Comparing antibody variants against an IDEAL domain-containing protein

The target is an IDEAL domain-containing protein: MIYEKACNVTMDQVIAALKRKDAEERIPVLRYELDYELATLYDALLEEDKAQIKRSKERLKKLRREMLLLEV

The starting binder is an antibody Fv: VH: QVQLVQSGAEVKKPGASVKVSCKASGYTFTSVLIHWVRQAPGQGLEWMGMINPKKGKTKYHQNFKDRVTMTRDTSISTAYMELSRLRSDDTAVYYCARRNAGFHSLGAWLYWGQGTTVTVSS VL: DIVMSQSPSSLSASVGDRVTITCKSSQSLYPSGYRLNYLAWYQQKPGKSPKLLIYWASSRESGVPDRFSGSGSGTDFTLTISSLQPEDFATYYCQQTLGGATFGQGTKLEIK

This is the structural model for those sequences.
Amino acid sequence: MIYEKACNVTMDQVIAALKRKDAEERIPVLRYELDYELATLYDALLEEDKAQIKRSKERLKKLRREMLLLEV
Amino acid sequence: QVQLVQSGAEVKKPGASVKVSCKASGYTFTSVLIHWVRQAPGQGLEWMGMINPKKGKTKYHQNFKDRVTMTRDTSISTAYMELSRLRSDDTAVYYCARRNAGFHSLGAWLYWGQGTTVTVSS
Amino acid sequence: DIVMSQSPSSLSASVGDRVTITCKSSQSLYPSGYRLNYLAWYQQKPGKSPKLLIYWASSRESGVPDRFSGSGSGTDFTLTISSLQPEDFATYYCQQTLGGATFGQGTKLEIK
């Protein structure tokens, strides 16, 4: 991905292990944040809070992108 | 345990006002909207409006917007609905309710107050 | 307002019967970009607050018996009780949860 795999097999193994550990710790937090932001967007749509709708949609896009990057 | 506990029954004369309270416990009061509905004797459920307890922002159904005021006091986790210029056809049971937290059952109202009977008679 | 039309207004049935209640909305409750119908069903007994049965048109709330099932999408929805029990005699309401909240007028289910 952002590192050169052909460059160093041992370093690649260390980086992969760190990414797996980060994903395992981050995914539950991201699911909680997605759940919260979906509920926040729902409430904002009901009360017609245009500023919050925009903010929540932007945050959901970032969270969705991060979740997709961590999927394995 | 999430609870919504409402104030007691009220008897009012036409032209008066009533203010019903809804005290929340078991969750962060400012985290979800509070809805108010009423039910006249033998009739269905009628949505009156809602309040965002964090911001105090309200949205009222058109049928009530001229007579209803919804407020809250975050220091005691309590929402209020006040209906003014009461008429006999405002006789009903008044409920507060909230949705389930988070994404689970999003939009559906799992938690209801016990109801407050308001009787408007001469 | 999204208008919710519920039928029948009342229904008489016997224990063990299969009962179907319908609910129709004036607008789709299945918004673009989501695969969820913003439709809930409630049971209400006299003197009690409404009890949530079904959310998202077809998902059963925890503790609700599996004889209750919801179906439908868009504008047309159905609540089915597959084998009536004595405790099921109550009034049933559908509710749209997409914008504000509006309820169907209710279906009173009475013992025959």

The site is mostly a helical stretch of the target, from Asp35 to Glu47. It offers hydrophobic surface at Leu38, Ala39, Tyr42 and Leu46, and negative charge at Asp35, Asp43 and Glu47, continuing into a loop with Glu48 and Asp49. All structures and binding outcomes here are computed, not measured. Numbering is sequential along each chain, without an antibody scheme, and the starting design is the current lead until a mutant beats it.

With arginine in place of heavy-chain Lys55 and histidine in place of heavy-chain Gly102, the predicted grip neither tightens nor loosens. The histidine, in CDR-H3, gains a hydrogen bond to target Asp35. The arginine, in CDR-H2, loses lysine's salt bridge to target Asp49 and sits near the like charge of the target's own Arg55. Gain and loss may cancel, and neither edit is kept.

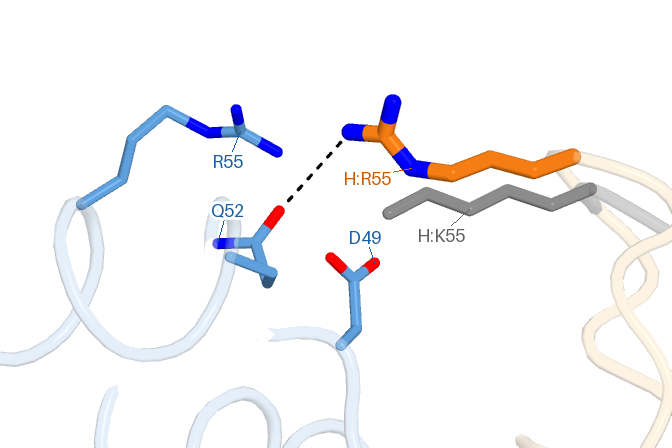
Arginine (orange) in place of heavy-chain Lys55 (gray), with target Asp49, Gln52 and Arg55 in blue. Only one of the repeated predictions is pictured each time, with dashes for its possible hydrogen bonds; the discussion ignores those that don't recur across predictions.

With phenylalanine in place of light-chain Gly33 and leucine in place of light-chain Gly100, modelled target engagement improves. Gly33, in CDR-L1, has no lasting contact, whereas the ring rests against target Leu41. Position 100, in CDR-L3, only grazes target Leu46 either way. Elsewhere, heavy-chain Leu33 and Lys59 settle against target Glu47, and the lysine loses its hydrogen bond to the backbone of target Leu46. Covering more hydrophobic surface plausibly helps, and both edits enter the current lead.

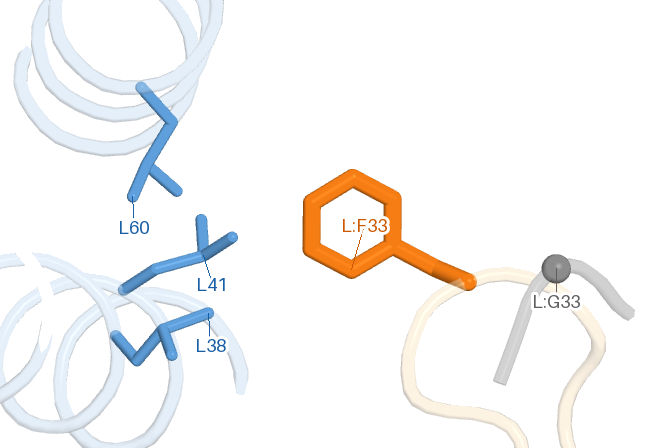
Phenylalanine in place of light-chain Gly33, with target Leu38, Leu41 and Leu60.

Histidine in place of both heavy-chain Leu33 and Lys57 is predicted to leave binding about unchanged. His33, in CDR-H1, gives up target Leu46 but stays against Asp43 and Glu47, hydrogen bonding to the latter. His57 also bonds to that glutamate, whose backbone the lysine holds. The trade looks even, and the current lead stands.

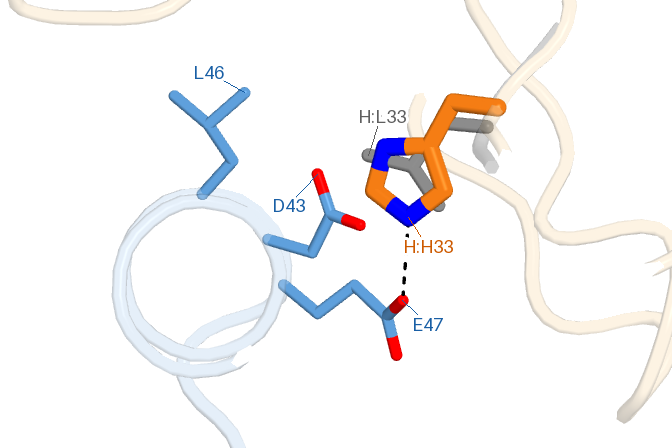
Histidine in place of heavy-chain Leu33, with target Asp43, Leu46 and Glu47.

Applied to the current lead, methionine in place of light-chain Phe33 is computed to be neutral for binding. The flexible side chain lies against target Leu41 as the ring does, suggesting that hydrophobic contact matters here more than aromaticity. Phenylalanine stays.

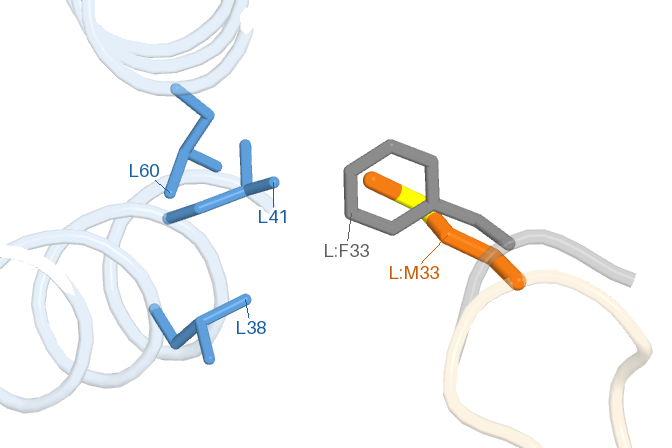
Methionine in place of light-chain Phe33, with target Leu38, Leu41 and Leu60.

According to the model, phenylalanine in place of light-chain Tyr34, with tyrosine in place of light-chain Leu98, likely diminishes binding. In the current lead, Tyr34 touches target Leu38 and hydrogen bonds to its backbone, while Leu98 skims target Leu46. One edit removes a hydroxyl and the other adds bulk, but the mutant cannot be placed reliably, so its contacts offer no explanation. Both are dropped.

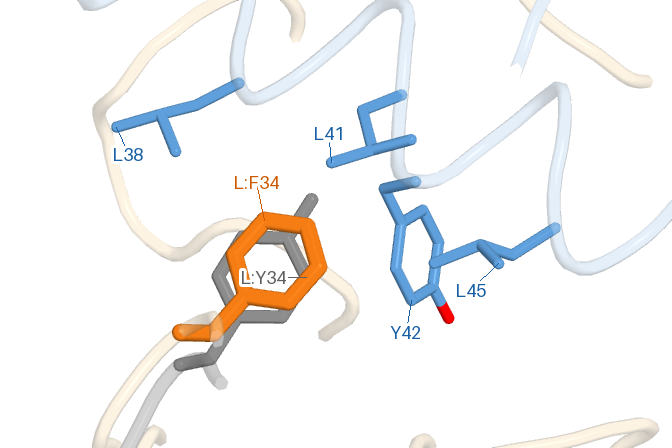
Phenylalanine in place of light-chain Tyr34, with target Leu38, Leu41, Tyr42 and Leu45.

With arginine in place of heavy-chain Met50 and alanine in place of heavy-chain Arg99, the predicted grip loosens sharply. Met50 normally lies against target Leu46 and Glu47, while Arg99, in CDR-H3, meets target Tyr42 and forms a salt bridge with Asp43. No trustworthy pose emerges. Losing the bridge or putting a charge beside the leucine could each be costly, and the mutant is set aside.

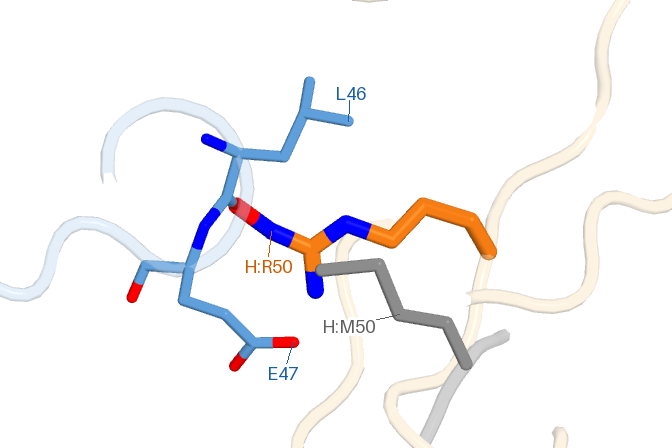
Arginine in place of heavy-chain Met50, with target Leu46 and Glu47.

With asparagine in place of both heavy-chain Lys59 and Phe103, modelled engagement falls. Lys59 pairs with the charge of target Glu48, and Phe103 covers target Asp35 and Leu38. A small, neutral amide probably replaces neither the charge nor the ring, though this mutant's placement is too uncertain to tell. Both originals remain.

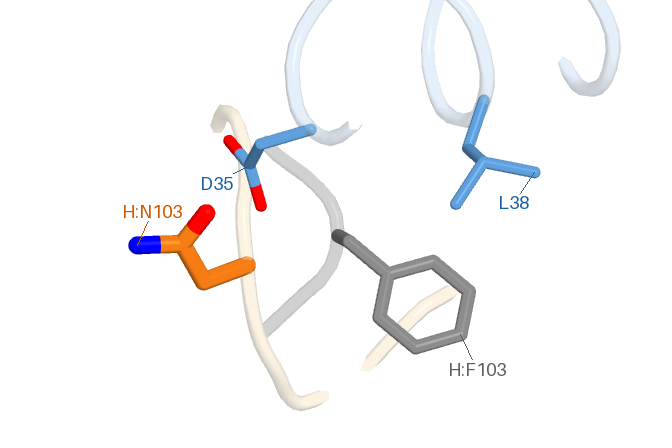
Asparagine in place of heavy-chain Phe103, laid onto the earlier design's pose, with target Asp35 and Leu38.

Methionine in place of light-chain Tyr34 is predicted to make neither a better nor a poorer binder. It loses tyrosine's hydrogen bond and packing at target Leu38 and finds no stable substitute, so those contacts seem dispensable. That casts suspicion on light-chain Tyr98 in the earlier pair, without proving it responsible. Tyr34 is retained.

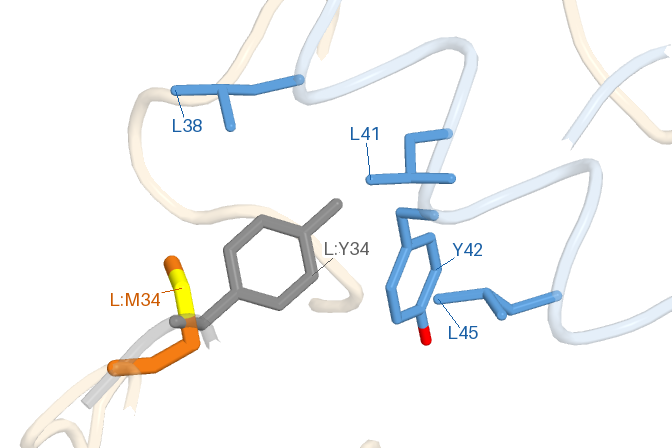
Methionine in place of light-chain Tyr34, with target Leu38, Leu41, Tyr42 and Leu45.

Arginine in place of heavy-chain Lys57, together with histidine in place of light-chain Pro31, is computed to favor binding. Position 57 exchanges a hydrogen bond to the backbone of target Glu47 for a salt bridge with Asp49, a natural match for the acidic loop. The histidine brushes target Leu45, where proline has no steady contact. Heavy-chain Arg99 also gains a hydrogen bond to the backbone of target Ala39, and light-chain Tyr34 meets target Tyr42. The credit cannot be divided, and both edits carry forward.

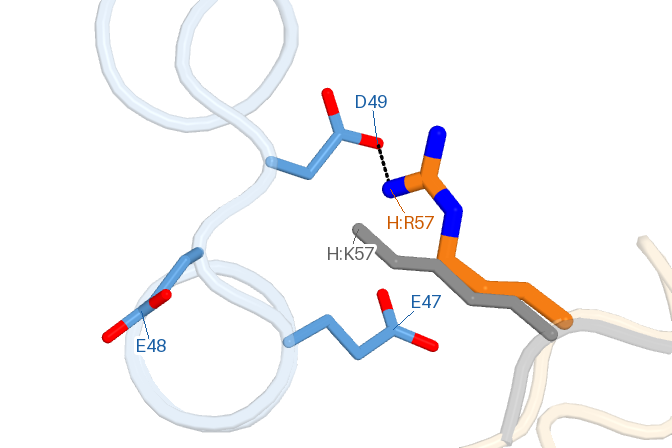
Arginine in place of heavy-chain Lys57, with target Glu47, Glu48 and Asp49.

By the model's account, tyrosine in place of heavy-chain Leu106 likely weakens binding. This CDR-H3 position keeps target Ala39 and Tyr42 and adds Leu38. However, heavy-chain Arg99 now presses against target Asp43 and loses its bond to the Ala39 backbone. The larger ring may disturb its neighbors, and leucine stays.

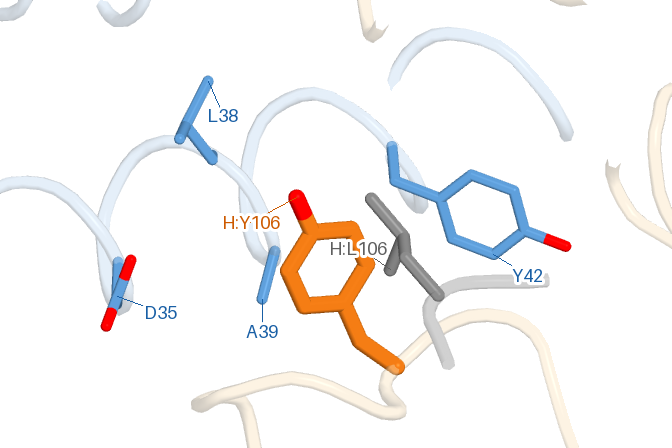
Tyrosine in place of heavy-chain Leu106, with target Asp35, Leu38, Ala39 and Tyr42.

With glycine in place of heavy-chain Arg57 and serine in place of heavy-chain Arg99, the expected grip becomes far looser. The arginines form salt bridges with target Asp49 and Asp43 respectively, which neither replacement can do. Lost charge pairing is a reasonable inference, although there is no dependable pose to check. The current lead holds.

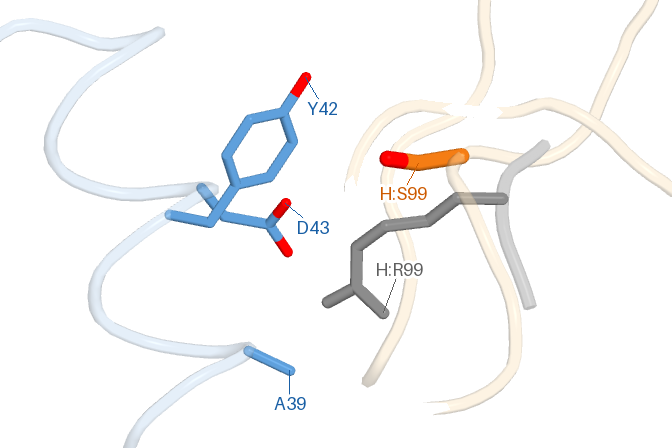
Serine in place of heavy-chain Arg99, laid onto the earlier design's pose, with target Ala39, Tyr42 and Asp43.

With methionine in place of light-chain Tyr38, modelled engagement rises. Both side chains sit against target Tyr42 from CDR-L1, but light-chain Leu100 now packs against target Leu46. A slimmer, more flexible residue may let the light chain settle more snugly on the helix. This mutant becomes the current lead.

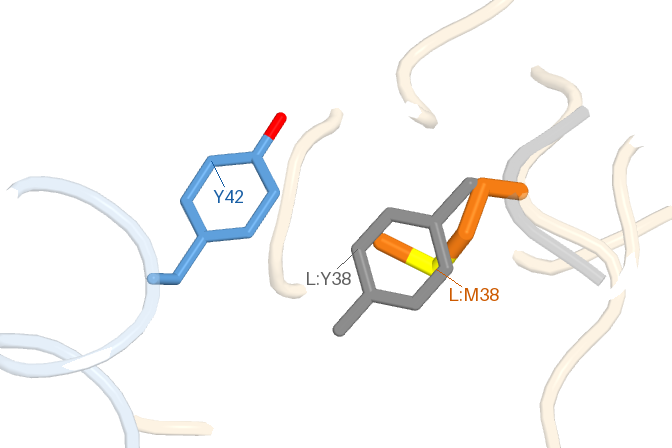
Methionine in place of light-chain Tyr38, with target Tyr42.

Histidine in place of heavy-chain Asn52, with tryptophan in place of light-chain Tyr34, is predicted to make a poorer binder. The histidine still touches target Glu47 but lacks asparagine's hydrogen bond. The tryptophan keeps target Tyr42, trades Leu38 for Leu45 and loses tyrosine's bonds to the target backbone. New contacts elsewhere, including a salt bridge from heavy-chain Lys55 to target Glu47, apparently fail to compensate. Neither edit is kept.

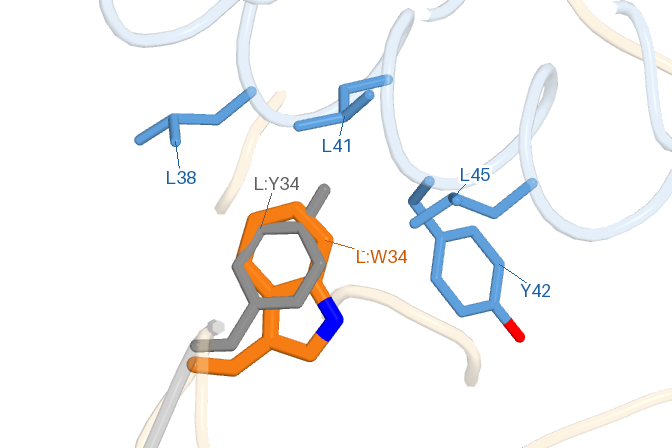
Tryptophan in place of light-chain Tyr34, with target Leu38, Leu41, Tyr42 and Leu45.

Asparagine in place of heavy-chain Leu33, alongside leucine in place of light-chain His31, is computed to disfavor binding. The asparagine hydrogen bonds to target Glu47 but gives up packing on Asp43, Leu46 and Glu47, while position 31 loses its faint touch on target Leu45. Heavy-chain Arg99 and light-chain Tyr34 also lose some packing. A sparser interface may be the cause, and the pair is discarded.

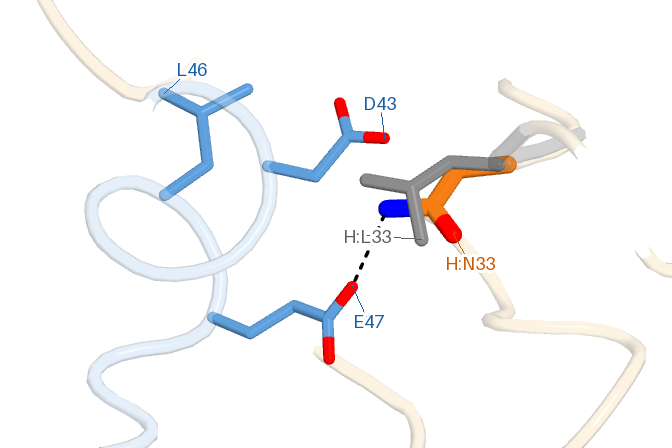
Asparagine in place of heavy-chain Leu33, with target Asp43, Leu46 and Glu47.

The model suggests that lysine in place of heavy-chain Arg99, with valine in place of heavy-chain Leu106, has little effect on binding. Lysine preserves the salt bridge to target Asp43 and the hydrogen bond to the Ala39 backbone, so another long, positive side chain seems to serve. The shorter valine loses target Ala39 but keeps Tyr42. The current lead is unchanged.

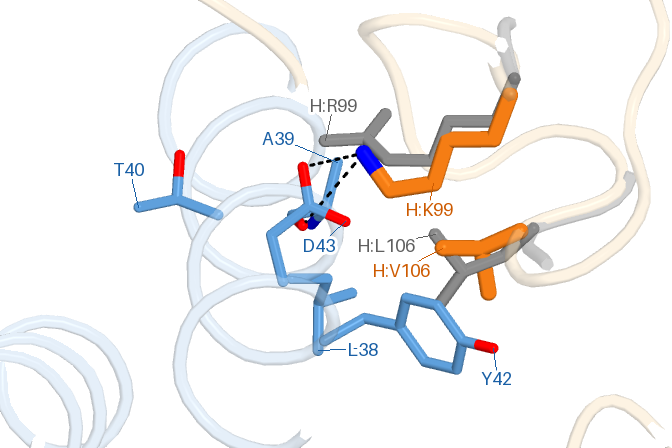
Lysine in place of heavy-chain Arg99 and valine in place of heavy-chain Leu106, with target Leu38, Ala39, Thr40, Tyr42 and Asp43.

With lysine in place of heavy-chain His104 and tryptophan in place of heavy-chain Gly107, the predicted grip loosens greatly. Position 104 hardly reaches target Asp35 either way. Tryptophan presses on target Tyr42, which glycine only grazes, and light-chain Leu100 loses its packing on target Leu46. The bulk may distort CDR-H3, but these contacts do not fully explain so large a drop. Neither edit carries forward.

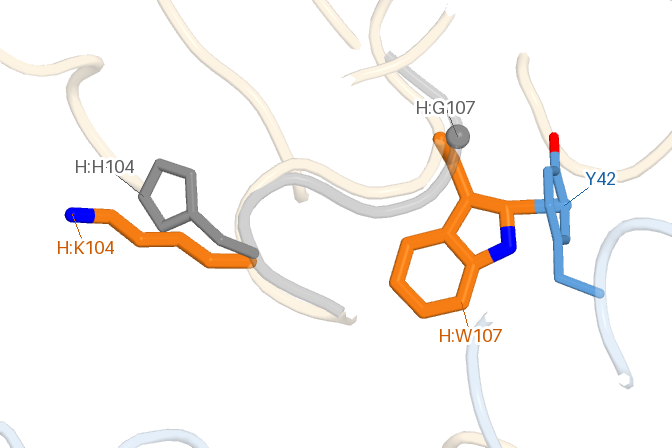
Lysine in place of heavy-chain His104 and tryptophan in place of heavy-chain Gly107, with target Tyr42 and the old binder laid onto the new pose.

The best design overall carries heavy-chain Arg57 and light-chain His31, Phe33, Met38 and Leu100: VH: QVQLVQSGAEVKKPGASVKVSCKASGYTFTSVLIHWVRQAPGQGLEWMGMINPKKGRTKYHQNFKDRVTMTRDTSISTAYMELSRLRSDDTAVYYCARRNAGFHSLGAWLYWGQGTTVTVSS VL: DIVMSQSPSSLSASVGDRVTITCKSSQSLYHSFYRLNMLAWYQQKPGKSPKLLIYWASSRESGVPDRFSGSGSGTDFTLTISSLQPEDFATYYCQQTLGLATFGQGTKLEIK

It is predicted to bind far better than the start, with moderate confidence in the modelled interface.

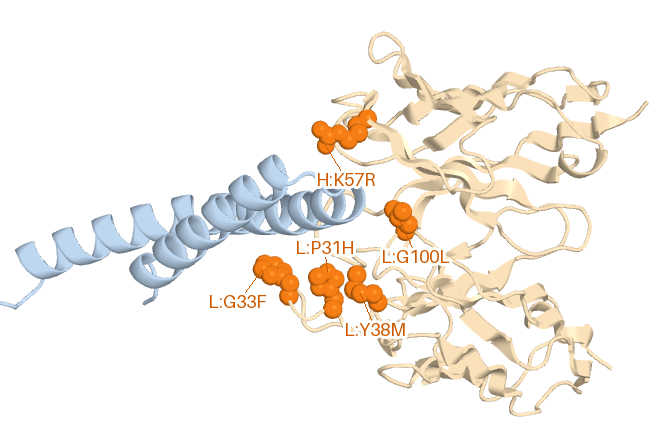
The final complex, with the target pale blue, the binder pale orange and side chains that differ from the start as orange spheres.

Against this target, the predictions favor positive side chains facing the acidic residues. On the heavy chain, that means arginine or lysine at 99 for target Asp43, Arg57 and Lys55 for target Asp49, and Lys59 for target Glu48, with Asn52 hydrogen bonding to target Glu47.

Along the helix, they favor hydrophobic cover. Heavy-chain Leu33 and Met50 and light-chain Leu100 gather around target Leu46, heavy-chain Phe103 covers target Leu38, and phenylalanine or methionine at light-chain 33 reaches target Leu41. Target Tyr42, hydrogen bonded by the backbone of light-chain Thr97, seems best served by moderately sized neighbors such as light-chain Met38 and heavy-chain Leu106.

The predictions argue against crowding that tyrosine with larger rings. With less certainty, since the edits come in pairs, they also argue against removing the charge at heavy-chain 99 or putting small polar residues at heavy-chain 33 and 103.